# Designing a minibinder against urease accessory protein UreE

The target is the bacterial urease accessory protein UreE.

Target sequence: MIHLIKVLDSPRPHSAELRLPIDKRIKSRLRAELEDGREVGLFLPRGLTLRNGDLLQSDDGLVVRIEAAPEPVSTVRSNNALALARVCYHLGNRHVPLQVEAGWVRYLHDHVLDDMVRGLGLEVAFEEAPFEPEAGAYQGGTHAGSHSHSHSHSHASDGNDESAHAGHSH

Starting minibinder sequence: SRDREMLREYIRYVIREIRDQARRYPELRDRFRRLKRYLRRELRRVRHMNEDDIWDALERVDDLLSDFDDAAREVERRRRRRR

Co-folded model of the target and the binder:
Amino acid sequence: MIHLIKVLDSPRPHSAELRLPIDKRIKSRLRAELEDGREVGLFLPRGLTLRNGDLLQSDDGLVVRIEAAPEPVSTVRSNNALALARVCYHLGNRHVPLQVEAGWVRYLHDHVLDDMVRGLGLEVAFEEAPFEPEAGAYQGGTHAGSHSHSHSHSHASDGNDESAHAGHSH
Amino acid sequence: SRDREMLREYIRYVIREIRDQARRYPELRDRFRRLKRYLRRELRRVRHMNEDDIWDALERVDDLLSDFDDAAREVERRRRRRR
Repeated sequence: MIHLIKVLDSPRPHSAELRLPIDKRIKSRLRAELEDGREVGLFLPRGLTLRNGDLLQSDDGLVVRIEAAPEPVSTVRSNNALALARVCYHLGNRHVPLQVEAGWVRYLHDHVLDDMVRGLGLEVAFEEAPFEPEAGAYQGGTHAGSHSHSHSHSHASDGNDESAHAGHSH
Repeated sequence: SRDREMLREYIRYVIREIRDQARRYPELRDRFRRLKRYLRRELRRVRHMNEDDIWDALERVDDLLSDFDDAAREVERRRRRRR
């Protein structure tokens, strides 16, 4: 197994690609498969969010480019900047990780959130597309506003009262 | 194997991290004790794990540390709001 151990900070040619959805691009320990079928293991510093185009290097010198995989998302497009700002406010208040762009906002598909956004008067498109949320959506700022991690960490939090049982279920 | 030893080292690292946080946040003491007990049991099982088990455990242990860190951040946030 090839071990990917660091994120490069300067351009270099790559010879392989690793396509991952957001819930895996935030992991520091992960087994995955390159686009060419080779198996890799991530051993990265904690707190990173891997972005489309990031370069990882293996312990034997292989350079792998990260690709943001298409995944189920909800996209809200509007020419009304105030309407988009209100959507961002209400979704942000719910700690929803958001991709915020000129003229549109994106979040992981959730029919309850879609209904809330439609209730604000905006159309919501369900699509398969890359998701690259705003920096800090999955890691803490000054006081750890990373409630976005709670969705995936809530599953892992089977270790709340049943940490012994959760260990056995893996 | 290399991956088996990496898992052992990571489990030991996580135990140290949650201990440090539980010292800073006494509210997490029971959560720390339960998670440490689980991690020590996992550490004893590592010699019997195949490669799939090792990587499943690495990912699981990493998620558990993230959950513990989230709990610590929530305690800190509540303290700052009360002040």

All structures and changes in binding described here are predictions from a computational model, not measurements.

## The strand edge and the interface margins

Trial 1 makes the edits R31F, Y38L and E59V in the starting design, which serves as the current lead. The result is expected to be a weaker binder. Binder positions 31 and 38, in helix 2, have no lasting contact with UreE before or after. Binder E59, in helix 3, rests against target L30 and hydrogen bonds to the backbone of target R31, both in a strand. Valine has no polar group for that bond and only grazes target K27, R29 and L30. This is the likeliest cause, although the accompanying edits could contribute.

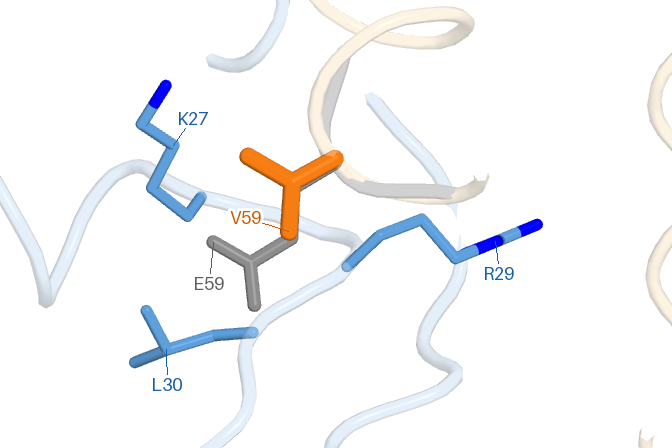
E59V beside target K27, R29 and L30, with the old side chain in gray, the new one in orange and target residues in blue. Only one of the repeated predictions is pictured each time, with dashes for its possible hydrogen bonds; the discussion ignores those that don't recur across predictions.

Trial 2 tests R41Y, and the modelled interaction is essentially unchanged. Neither arginine nor tyrosine at this helix 2 position holds a contact with the target, so the lost charge has no regular partner there. The starting design stays in place.

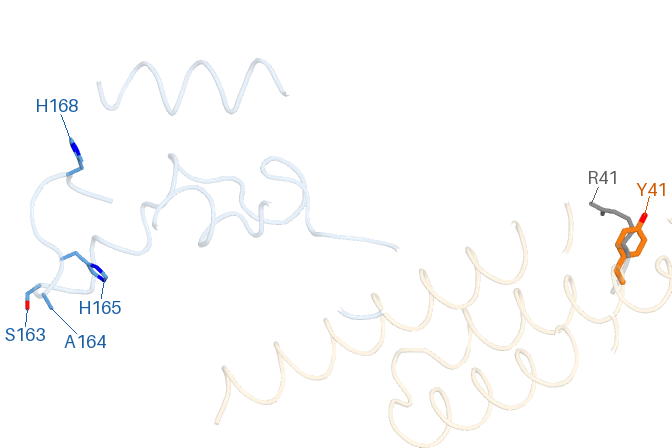
R41Y, shown with target S163, A164, H165 and H168.

In trial 3, R77Q brings no clear predicted gain or loss. The arginine, late in helix 3, has no persistent target contact, while the glutamine lies against target Q139 in a loop. This peripheral contact seems to add little, and the edit is not kept.

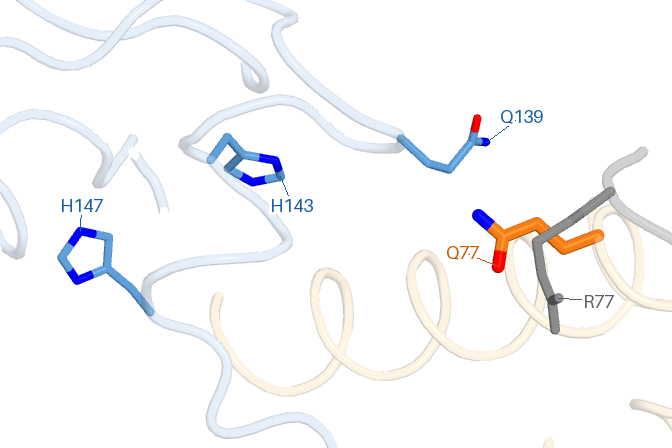
R77Q with target Q139, H143 and H147.

Trial 4 combines R2K, L64Y and R80Q, and predicted binding stays level. In helix 1, binder R2 forms a salt bridge with target D59 and both touches and hydrogen bonds to target H3. Lysine preserves the bridge and the touch but not the hydrogen bond, and binder M6 also slips off target H3. Binder positions 64 and 80 remain out of contact. A positive charge may be enough at position 2, but none of these edits is adopted.

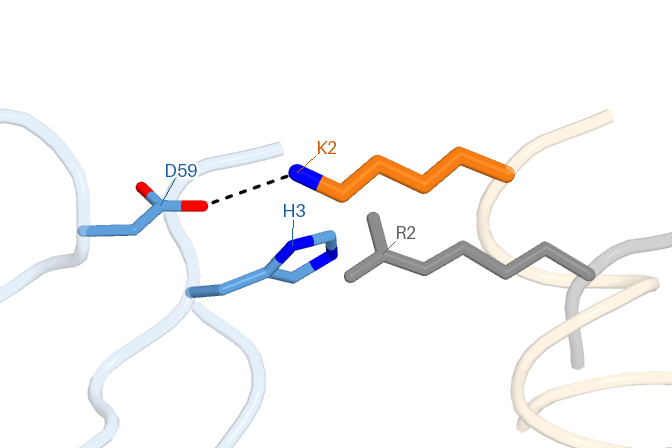
R2K next to target H3 and D59.

## The F43 surface and its surroundings

Trial 5 introduces D3N, R34K and L58K. The predicted loss is large, and the model cannot place the variant on UreE with confidence, so its contacts are unknown. In the current lead, binder D3 hydrogen bonds to target H3, binder R34 is uninvolved, and binder L58 nestles against target R29 and F43. Lysine at 58 would put a positive charge beside an arginine and an aromatic ring, in a spot suited to a nonpolar group. That is a plausible explanation, though the trial cannot separate it from the other edits.

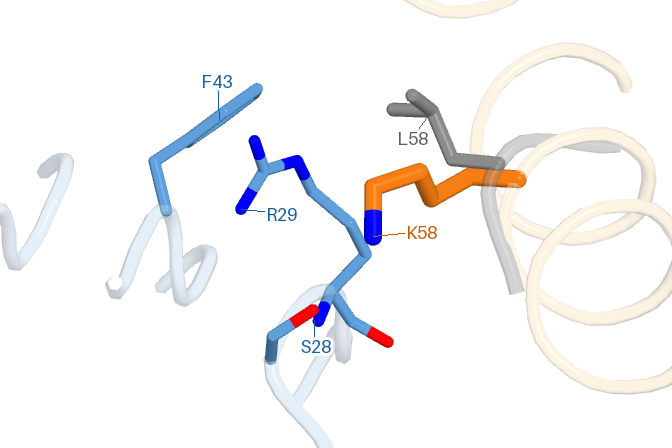
L58K overlaid on the earlier design's pose, with target S28, R29 and F43.

Trial 6, R60E, leaves the modelled interaction about as strong as before. This helix 3 position engages UreE with neither charge. As the binder repositions, its S66 meets target G141 and its D70 hydrogen bonds to target T142. These loop contacts yield no evident benefit, and the edit is dropped.

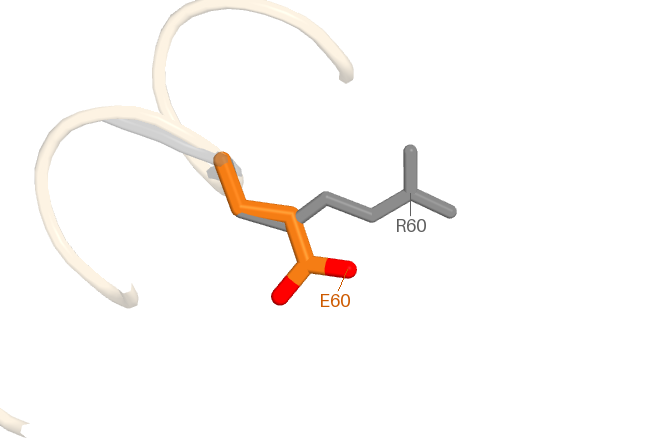
R60E, with no target residue near enough to be drawn.

## Around target R46 and R31

Trial 7 makes the single edit L65A, and the modelled interaction gets stronger. Leucine in helix 3 presses against the target's loop residue R46, whereas alanine only brushes it. The binder settles differently: its E59 gains a salt bridge with target R31 and its D62 a hydrogen bond to the backbone of target S28, while its M6 leaves target H3. The smaller side chain probably lets the helix seat in a way that suits these polar pairings. The L65A variant becomes the current lead.

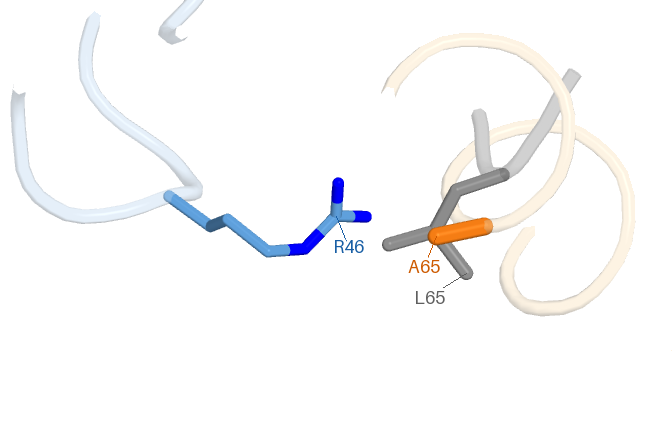
L65A beside target R46.

With D56E in trial 8, the design is expected to bind about as well as the current lead. Binder D56, in helix 3, forms a salt bridge with target R31. Glutamate has the same charge and an extra methylene, yet makes no consistent contact, and the bridge from binder E59 to that arginine disappears too. The contacts do not explain why this costs so little. D56 is retained.

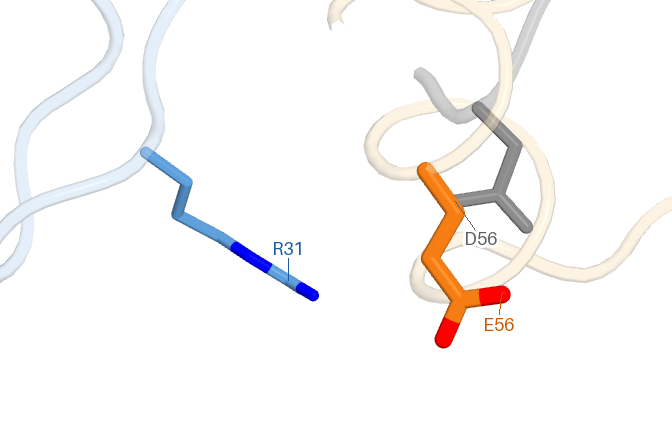
D56E with target R31.

Trial 9 tries D53G, with no appreciable predicted change. Neither residue at this helix 3 position makes a stable contact with UreE. Glycine generally destabilizes helices, but no penalty shows here, and the current lead is unaltered.

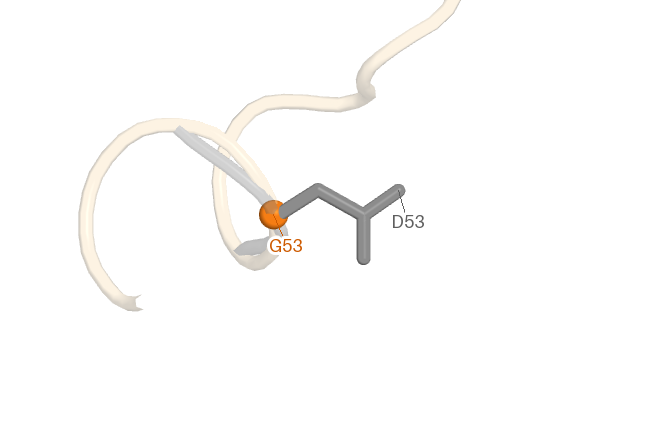
D53G, with no target residue within drawing range.

Trial 10 brings together M6L, Y10F and D69E, for a predicted gain. In helix 1, leucine at 6 takes over methionine's contact with target F43. Binder Y10 lies against target R29 and hydrogen bonds to target R46; phenylalanine lacks the hydroxyl and instead lies against both arginines, whose flat guanidinium groups can pair well with aromatic rings. In helix 3, glutamate at 69 preserves aspartate's salt bridge with target R46. Binder D62 also draws against target S28 and gains a hydrogen bond to the backbone of target R29. The fit may be snugger overall, but no single edit can be credited. All three enter the current lead.

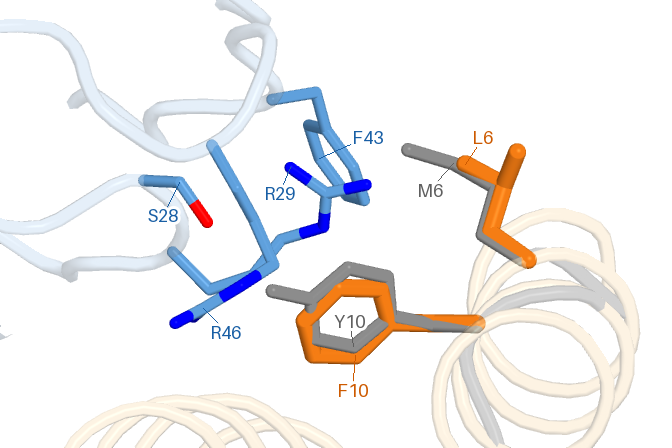
Y10F and M6L with target S28, R29, F43 and R46.

In trial 11, D52E makes no real difference to the modelled interaction. The aspartate in helix 3 has a salt bridge with target R31, which the longer glutamate only skims. Binder D56 and E59 also pair with this arginine and may cushion the change. D52 stays.

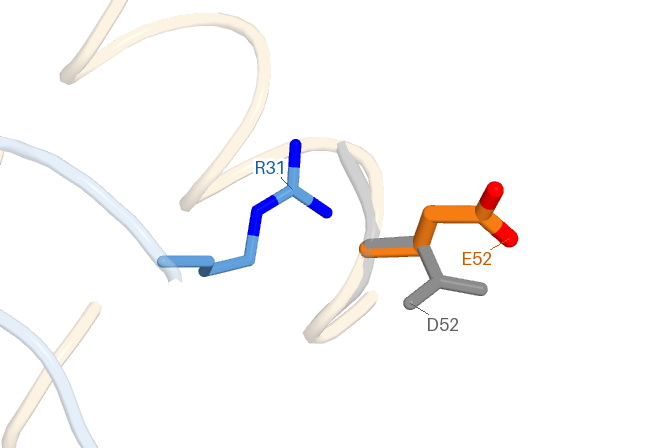
D52E beside target R31.

Trial 12 applies R41Y again, now to a lead carrying L65A, M6L, Y10F and D69E. Predicted binding again holds level. Binder position 41 still has no regular partner on UreE with either side chain, and the edit is left out.

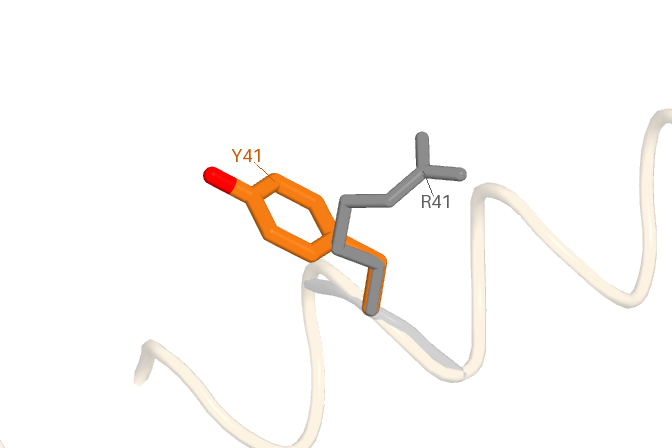
R41Y, with no target residue close enough to show.

Trial 13 makes A65S, and the modelled interaction gets weaker. Alanine has only a glancing contact with target R46, while serine hydrogen bonds to it. An added bond need not help: the hydroxyl may cost more to strip of water than it returns, or disturb an arginine already held by binder D62, S66 and E69. Serine also favors helices less than alanine does. Together with trial 7, this suggests that position 65 is best both small and nonpolar, and alanine remains.

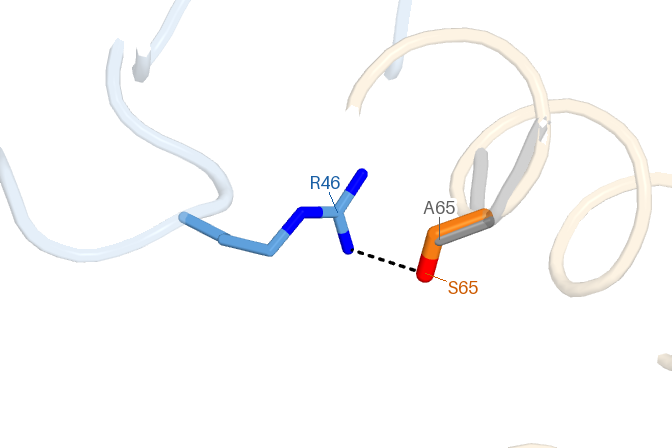
A65S next to target R46.

## The L30 strand and the helix 1 contacts

Trial 14 combines R34Y, E59W and R73T, giving a predicted loss. Binder position 34 stays clear of the target. Tryptophan at 59 spreads across target K24, K27 and L30, and its backbone hydrogen bonds to target K27, but glutamate's hydrogen bond and salt bridge to target R31 are gone. Threonine at 73 trades a hydrogen bond to the backbone of target Q139 for one to that of G140, and touches target G140 and G141.

Elsewhere, binder D56 loses target R31, while binder D62 gains a salt bridge with target K27 and gives up part of its hold on target S28 and R29. The bulky ring may pull the helix out of its favored seat, although the edits are not tested separately. None is kept.

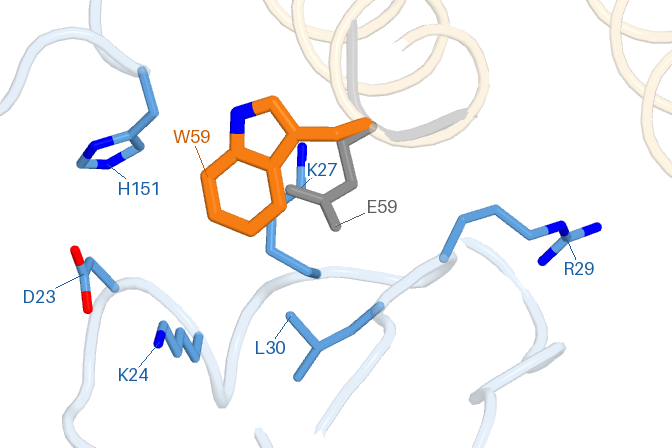
E59W among target D23, K24, K27, R29, L30 and H151.

Trial 15, R40H, is predicted to be neutral. Like the other helix 2 positions tried, this one has no sustained contact with UreE before or after the edit, and the current lead stands.

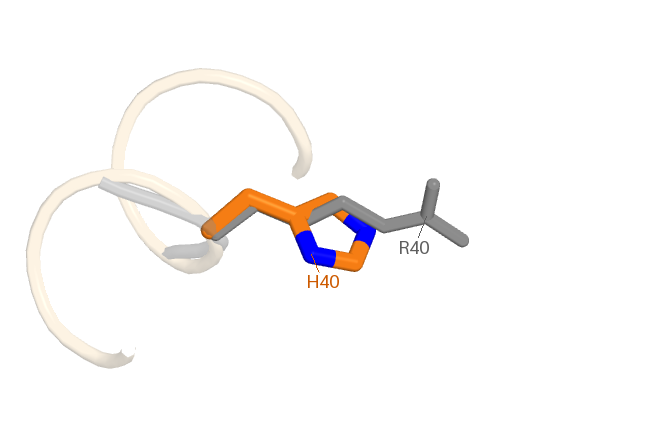
R40H, with no target residue near enough to appear.

Trial 16 makes L6D, L35F and E59Y, and the variant is expected to be a weaker binder. Aspartate at 6 still touches target F43, but a carboxylate is a poor partner for a nonpolar ring. Binder position 35 stays out of contact. Tyrosine at 59 lies against target R29 and L30 and keeps the hydrogen bond to the backbone of target R31, but cannot form the salt bridge.

Binder W55 gains contact with target R29, but binder D56 loses target R31, binder L58 leaves target F43, and binder R2 loses its hydrogen bond to target H3. Either L6D or E59Y could be responsible, and the variant is set aside.

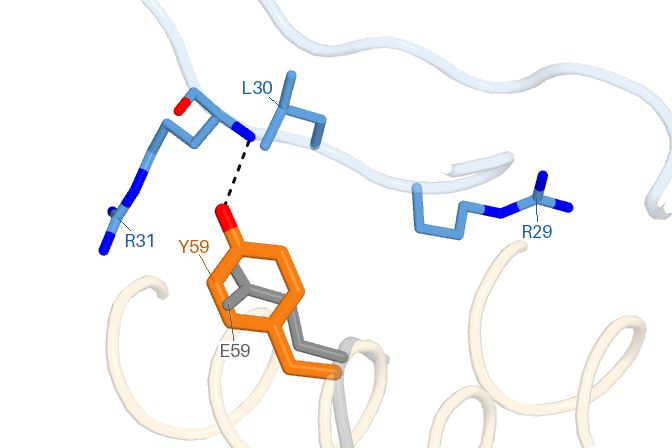
E59Y with target R29, L30 and R31.

Trial 17 tests L6R, Y38D and R41L, and the modelled interaction is about the same. Arginine at 6 keeps the contact with target F43, probably helped by its long, partly nonpolar side chain. It also hydrogen bonds to target H3, while binder R2 lets go of that histidine, so one arginine seems to stand in for the other. Binder positions 38 and 41 remain out of contact. These edits are not carried forward.

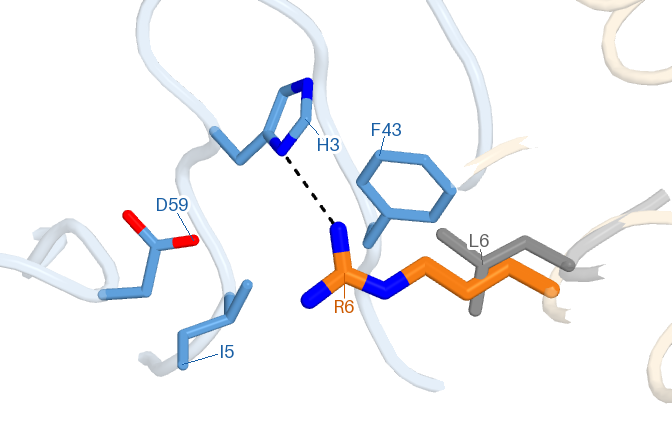
L6R with target H3, I5, F43 and D59.

## The complete interface

The best design is the one from trial 10, carrying M6L, Y10F, L65A and D69E. It is expected to be a much stronger binder than the starting design, and its interface is predicted with confidence.

Final sequence: SRDRELLREFIRYVIREIRDQARRYPELRDRFRRLKRYLRRELRRVRHMNEDDIWDALERVDDLASDFEDAAREVERRRRRRR

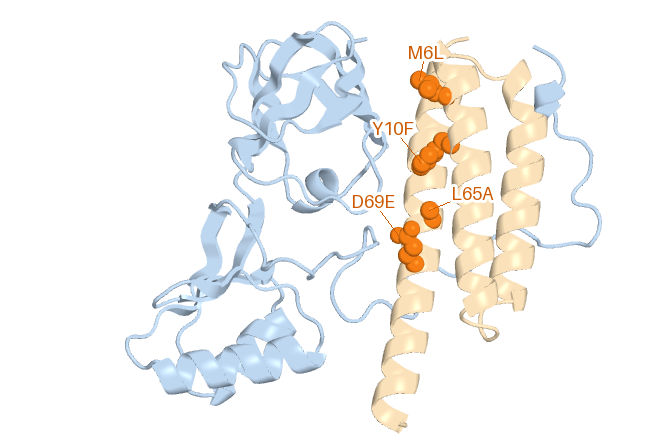
The whole final complex, with the target in pale blue, the binder in pale orange and the side chains that differ from the start as orange spheres.

## What UreE wants from a binder

The predictions favor a nonpolar core from binder helices 1 and 3, bordered by acidic side chains. Binder W55, never edited, covers target M1, L30, R31, G41 and F43, while binder L58 meets target R29 and F43. Leucine at 6 rests on target F43, and an aromatic ring at 10 lies against target R29 and R46. Lysine at 58 and aspartate at 6 are best avoided, though each appears only alongside other edits; arginine at 6 seems tolerated.

The target's basic residues call for carboxylates: binder D52, D56 and E59 for target R31, binder D62 and E69 for target R46, and binder D63 for target K27. Binder D62 also reaches the backbone of target S28 and R29. Glutamate looks preferable at 59, since every variant with valine, tryptophan or tyrosine there shows a predicted loss, although each carries other edits. Binder position 2 supplies the opposite charge, pairing arginine or lysine with target D59.

The clearest single preference is alanine at binder position 65, beside target R46, where the predictions disfavor both the bulk of leucine and the hydroxyl of serine. Edits confined to helix 2 and extra contacts with the target's Q139 to T142 loop offer little predicted benefit.